Designing a minibinder for a YjdM C-terminal domain protein

The target is Protein YjdM C-terminal domain-containing protein, from unclassified Candidatus Gracilibacteria.

Target sequence: MAYEEIEYDMYGDPIYPDENSSLESEKVVDAFGNELASGDTVQLTRELPVKGTKVTLKKGTKVKNIRLTDNIEEISANIPEVKGLVLRTEFVKKI

Starting binder: SERLKRIRRAKRNLKRYVREIFGNEETAIRAFKDVKAVENALRGYAVFPEKRIELIIKVFKKYDKNYNEEIIRRIRRMLERIYELENQ

Predicted starting complex, target first:
Amino acid sequence: MAYEEIEYDMYGDPIYPDENSSLESEKVVDAFGNELASGDTVQLTRELPVKGTKVTLKKGTKVKNIRLTDNIEEISANIPEVKGLVLRTEFVKKI
Amino acid sequence: SERLKRIRRAKRNLKRYVREIFGNEETAIRAFKDVKAVENALRGYAVFPEKRIELIIKVFKKYDKNYNEEIIRRIRRMLERIYELENQ
């Protein structure tokens, strides 16, 4: 077994030859396992501070018209104050 | 989907460019590991693109030995493209 050459992804995580799966094929789910799709409305399951601002989004805040990305742990959405806000799916619930 | 393919291509282009400008694979890997650490630190936050880009650019500035503002501006534009695609 040789460890001399390990391929890494954009974030520096190792890619092993027999683990060539892409996250694009995984389903995106909310904190409760409900499948998410672009266009869905979600609700925050906890408060979330907005990094670099004095704003904190309250638990229960509704976020409409989400957009899926190639990262199954994240969604993108717009709120009145911020375009392209990124939220982690572990902190949202599909409604 | 076509949008997801465009996002992945944009990310690959950024990785390729960073490898070219920093001159070796080890340095590029290290830079992207630092980017990952920044993103992990953001896990408990809602994050808007401009702030995310600002933090990532600080990482790449640490590796910009020639203090070349054009390289930094190009990396910024590539990041902006990635996040624009994510919000489409």

Nothing here is measured in a lab: both the structures and the verdicts on mutations are computed predictions.

What happens when the binder takes I to L at position 57 and R to K at position 81?

Result: The pair is predicted to be tolerated, with no real change, so the starting design remains the incumbent, the best so far and the base for the next round. These positions, in helices 3 and 4, have no lasting target contact before or after.

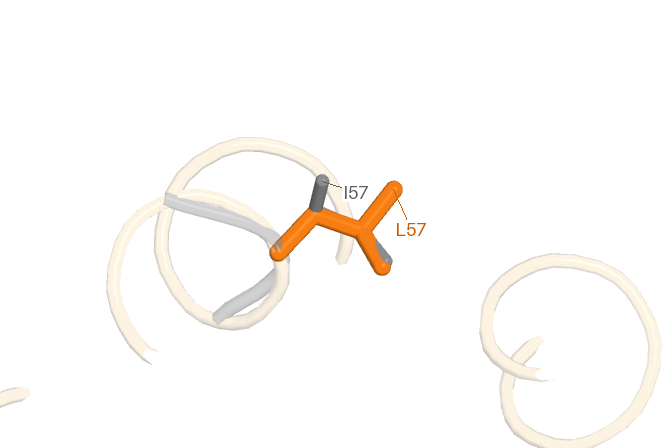
I to L at binder position 57, with the old side chain gray and the new one orange; target residues, blue in close-ups, are too distant to appear. Here and below, any dashes link polar atoms that lie close in one sampled model; the text counts only contacts that most of the models share.

What about F to S at position 48 with N to L at position 87?

Result: The variant comes out behind in the prediction and is dropped. The binder's loop residue F48 rests against target V50, T53 and V82, whereas the small, polar serine only grazes V82 and L85. In helix 4, L87 keeps contact with target G84 but loses the asparagine's hydrogen bonds to S76 and N78. Either change could be responsible.

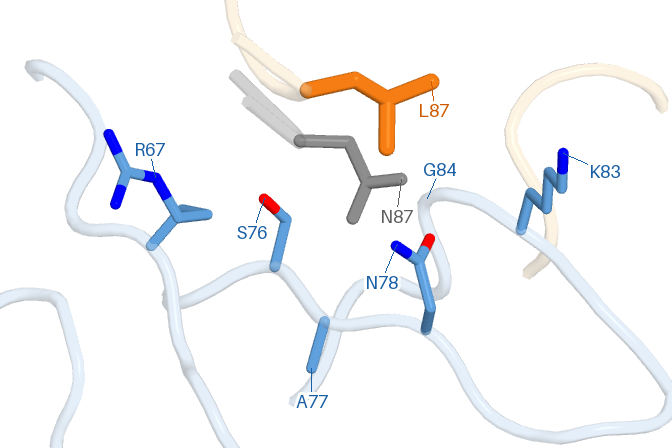
N to L at binder position 87, near target S76, N78 and G84.

How do I to L at position 29, R to F at position 43 and A to I at position 46 fare?

Result: They bring a large predicted loss, and the binder cannot be placed reliably. In the incumbent's loop, A46 forms backbone hydrogen bonds with target P49 and K51 while nestling against V50 and L85. Isoleucine may be too bulky there, though binder R43, which lies against target R88, is also replaced.

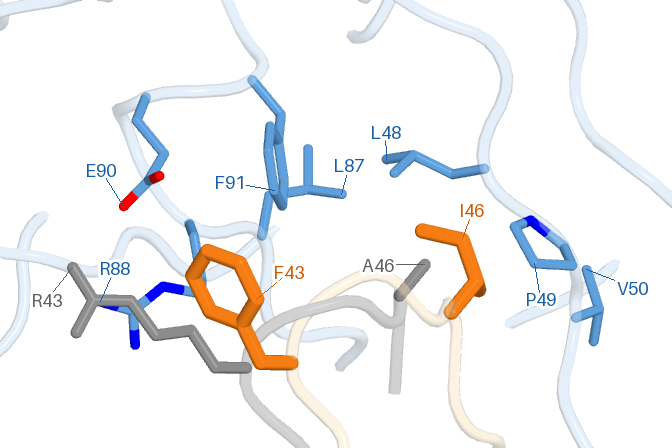
A to I at binder position 46 and R to F at position 43, with target P49, V50 and R88.

What follows from I to F at position 7, V to M at position 47 and K to R at position 51?

Result: This is expected to be a much weaker binder, with no trustworthy pose. Beforehand, binder I7 touches target D70, binder V47 pairs its backbone with target V86, and binder K51 lies against the target's own K51 and G52. All three replacements are larger, so crowding is possible.

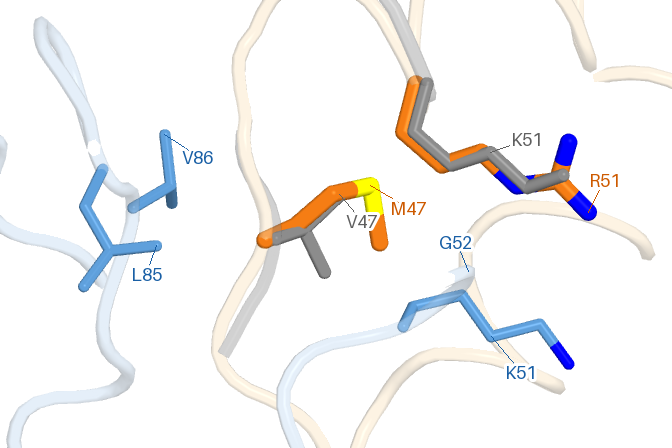
V to M at binder position 47 and K to R at position 51, with target K51, G52 and V86.

And R to K at position 43 with Y to E at position 45?

Result: The pair is predicted to be severely damaging, leaving the binder's placement uncertain. Lysine preserves the charge at position 43, but glutamate removes the loop's aromatic ring from target P49 and K51. That ring is the likelier loss, since it offers a broad face to proline and to lysine's hydrocarbon stem.

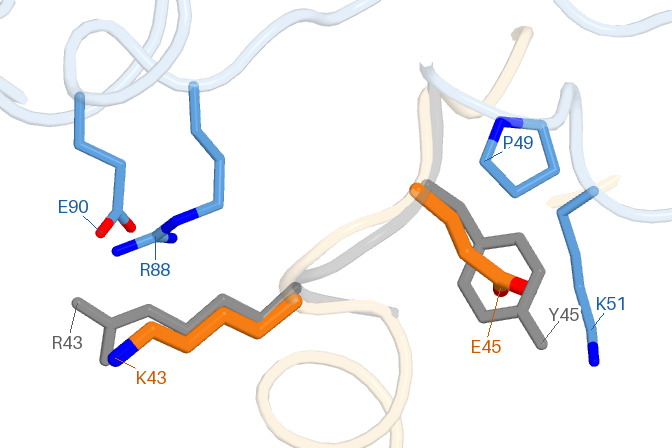
R to K at binder position 43 and Y to E at position 45, with target P49, K51 and R88.

What do K to W at position 15, K to T at position 33 and Y to D at position 45 do?

Result: The design falls far behind in the prediction and has no reliable pose. Of the three original residues, only Y45 steadily touches the target. This suggests that an acid cannot replace the ring, even with the target's positive K51 nearby.

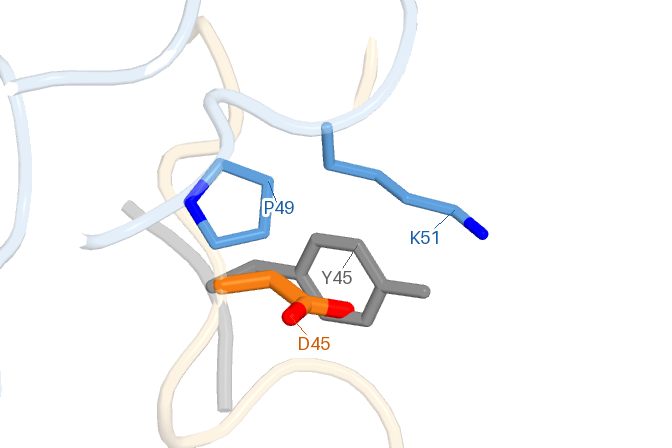
Y to D at binder position 45, beside target P49 and K51.

How about R to S at position 3, R to Q at position 43 and Y to A at position 45?

Result: Another large predicted loss follows, with no dependable view of the new contacts. Binder R3 and R43 sit near like charges, target R67 and R88. Any relief from removing them is apparently outweighed, perhaps by losing the Y45 ring or R3's hydrogen bond to the backbone of target L68.

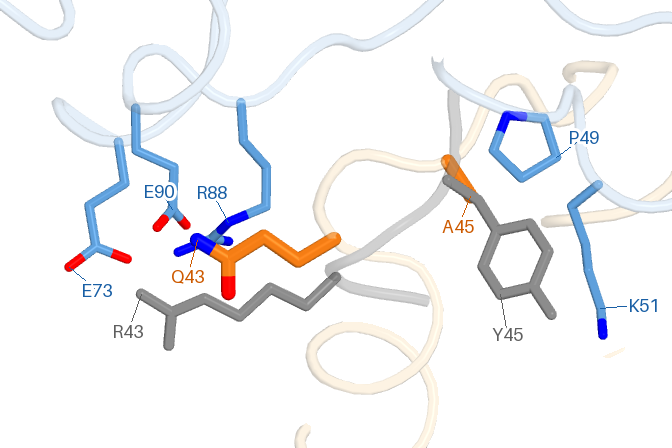
R to Q at binder position 43 and Y to A at position 45, with target P49, K51 and R88.

What comes of I to M at position 7, P to A at position 49 and E to P at position 86?

Result: The prediction is about level, and the incumbent stays. Binder M7 reaches target T69 as well as D70, and binder A49 makes a backbone hydrogen bond with target G84. Position 86 leaves target T69 and the acidic D70 and E74, merely brushing K83. The pose shifts, adding a salt bridge from binder R9 to target E19 but costing binder N87 its hydrogen bonds, so the changes may cancel.

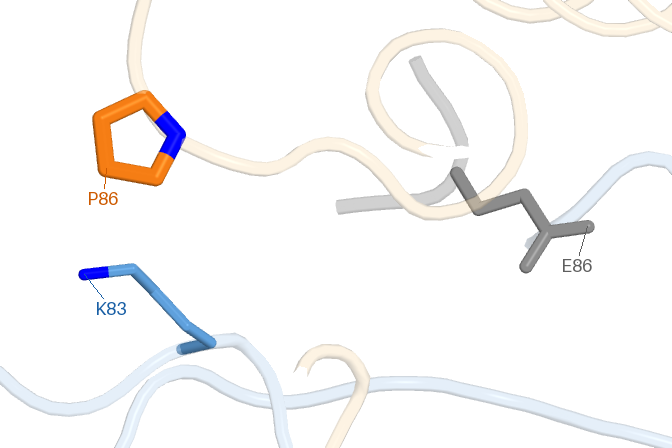
E to P at binder position 86, with target K83.

How does the design respond to L to V at position 4, I to L at position 29 and F to M at position 32?

Result: It is expected to be a weaker binder. Position 4, in helix 1, moves from target T69 to D70, while M32 in helix 2 gains contact with target M10 and Y11. However, binder E39 now approaches the like-charged target E74, and binder N87 trades its hydrogen bond with target S76 for one with G84. No single cause stands out.

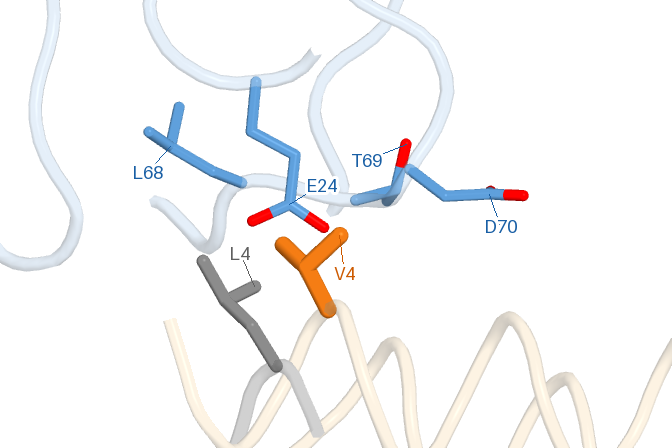
L to V at binder position 4, near target T69 and D70.

What is the effect of R to E at position 3, L to I at position 4 and K to A at position 33?

Result: The set is predicted to be highly damaging. Glutamate could in principle attract target R67, but binder E3 finds no steady partner, and the hydrogen bond to the backbone of target L68 disappears. Binder I4 also moves from target T69 to D70, and binder N87 loses its bond to target N78. Arginine's reach and hydrogen bonding may matter more than the nearby like charge.

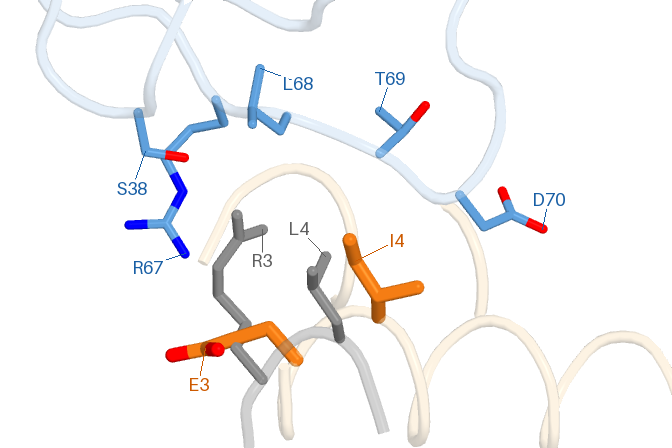
R to E at binder position 3 and L to I at position 4, with target R67, L68, T69 and D70.

What about F to V at position 32, A to L at position 46 and F to Y at position 48?

Result: The predicted loss is large, and no credible pose emerges. As with isoleucine earlier, a bigger side chain replaces binder A46 beside target V50 and L85. It may obstruct the loop's close backbone pairing, although neither round isolates that mutation.

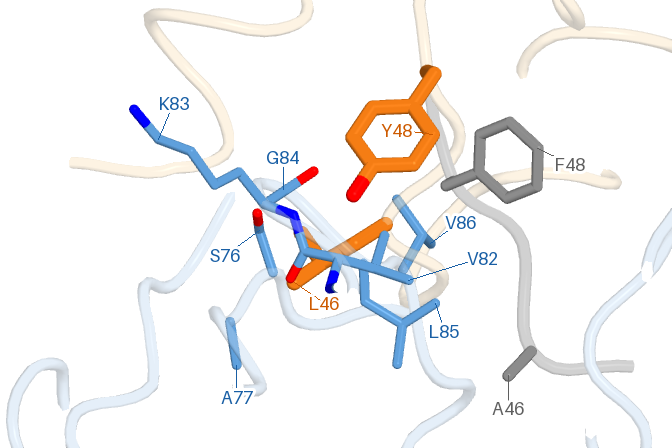
A to L at binder position 46 and F to Y at position 48, with target V82, L85 and V86.

Where do I to M at position 29, F to P at position 32 and N to Q at position 87 lead?

Result: The variant comes out far behind in the prediction, its placement unresolved. Positions 29 and 32 have no steady target contact in the incumbent, but proline could disrupt helix 2. The longer glutamine might also miss the asparagine's hydrogen bonds to target S76 and N78.

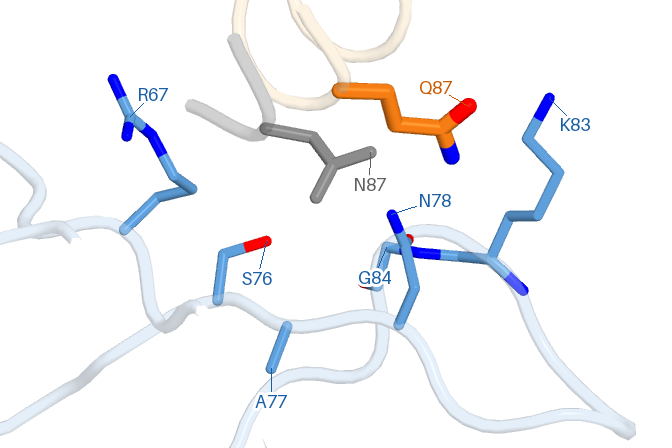
N to Q at binder position 87, with target S76, N78 and G84.

How do R to L at position 8, F to Y at position 48 and E to D at position 86 compare?

Result: They are predicted to be damaging, so the starting design is still the incumbent. Binder Y48 keeps the phenylalanine's contacts, but L8 hardly reaches target D70, and the shorter D86 only skims target T69 and S76. Binder N87 also loses its hold on target S76, N78 and G84. The cost may lie in helices 1 and 4 more than in the loop.

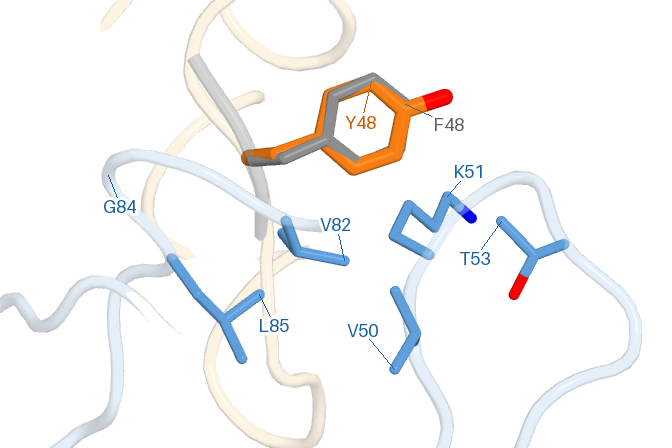
F to Y at binder position 48, among target V50, T53 and V82.

What happens with L to F at position 14, E to L at position 39 and N to L at position 87?

Result: This is a predicted gain, and all three mutations enter the new incumbent. Positions 14 and 39 have no steady target contact before or after, while binder L87 stays on target G84 without the bonds to S76 and N78. Binder F48 adds contact with target L85, and binder K51 leaves target G52. The contacts do not clearly explain the gain, though shedding E39's charge may suit an acidic target. Since L87 also appears in the second round, suspicion for that loss shifts toward S48.

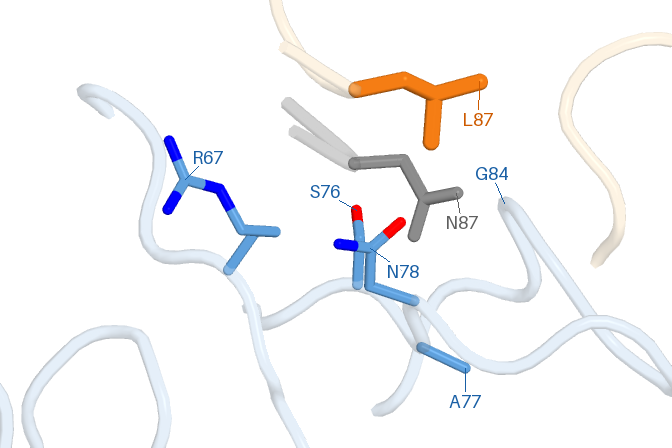
N to L at binder position 87, beside target S76, N78 and G84.

What do R to K at position 52 and L to K at position 87 do to this incumbent?

Result: A much weaker binder is expected, and neither mutation is kept. R52 in helix 3 loses its salt bridge to target E74, position 87 leaves target G84, and the pose shifts, taking binder E86 off target T69. Lysine may lack the reach and forked tip needed at 52, or be too polar at 87.

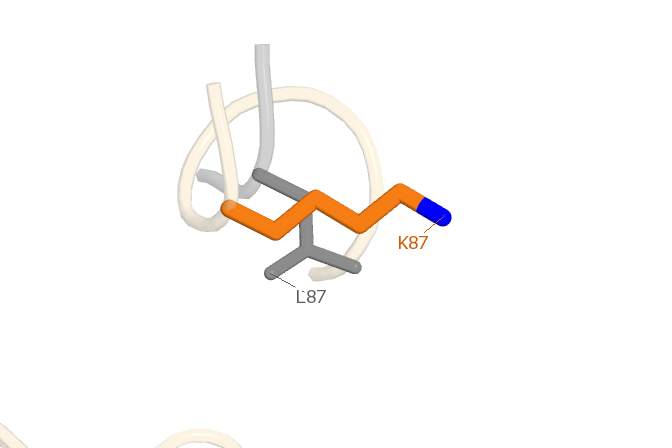
L to K at binder position 87, with no target residue near enough to draw.

And K to W at position 11 with Y to E at position 45?

Result: The pair brings a large predicted loss with no reliable pose, and is discarded. Tryptophan cannot reproduce binder K11's salt bridge to target D70, and glutamate again removes the ring from target P49 and K51. Either could be costly.

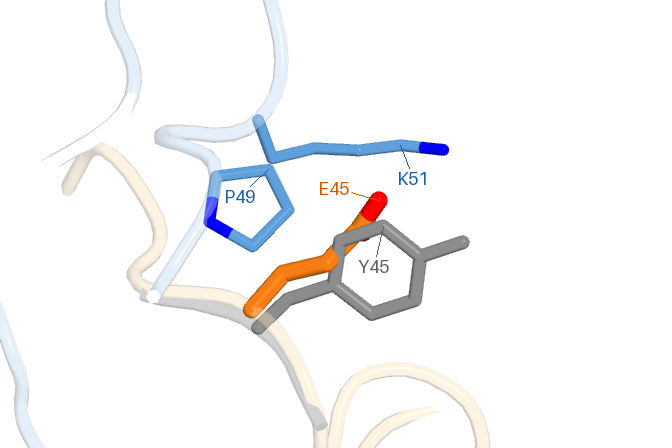
Y to E at binder position 45, with target P49 and K51.

What follows from F to L at position 14 and E to I at position 86?

Result: The design comes out ahead in the prediction and becomes the incumbent. The restored L14 in helix 1 now touches target M10. Binder I86 keeps the contact with target T69 without placing a negative charge near D70, and binder L87 gains packing and a backbone hydrogen bond with target N78. Reduced repulsion is a plausible reason, but the two mutations are not tested separately.

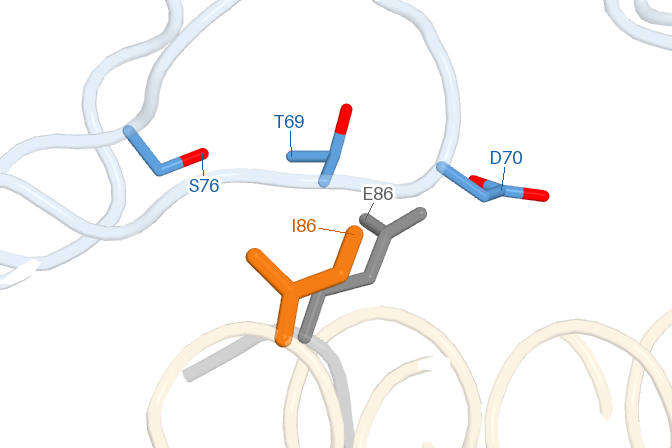
E to I at binder position 86, with target T69, D70 and S76.

Which design is best overall? It is this incumbent, expected to be a stronger binder than the start. It carries E to L at position 39, E to I at position 86 and N to L at position 87, and in its modelled complex L39 rests against target Y11.

Final sequence: SERLKRIRRAKRNLKRYVREIFGNEETAIRAFKDVKAVLNALRGYAVFPEKRIELIIKVFKKYDKNYNEEIIRRIRRMLERIYELILQ

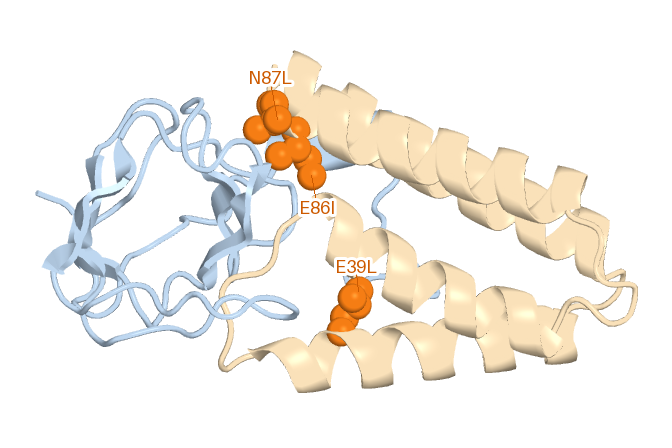
The whole final complex, with the target pale blue, the binder pale orange and the side chains that differ from the start as orange spheres.

What does this target want from a binder? The predictions favor a loop at binder positions 45 to 48 that pairs its backbone with target P49, K51 and V86. They favor tyrosine at 45, a small alanine at 46, valine retained at 47, and an aromatic ring at 48 against target V50, V82 and L85.

Around that loop, they favor binder R3 bonding to the backbone of target L68, and binder K11 and R52 forming salt bridges with target D70 and E74. Uncharged, aliphatic side chains suit binder positions 14, 39, 86 and 87, facing target M10, Y11, T69 and G84 respectively.

Because mutations always come in groups, these preferences are inferences. The predictions argue against removing the ring at binder position 45 or 48, enlarging 46, reversing the charge at 3, putting proline into helix 2, or introducing lysines at 52 and 87 together.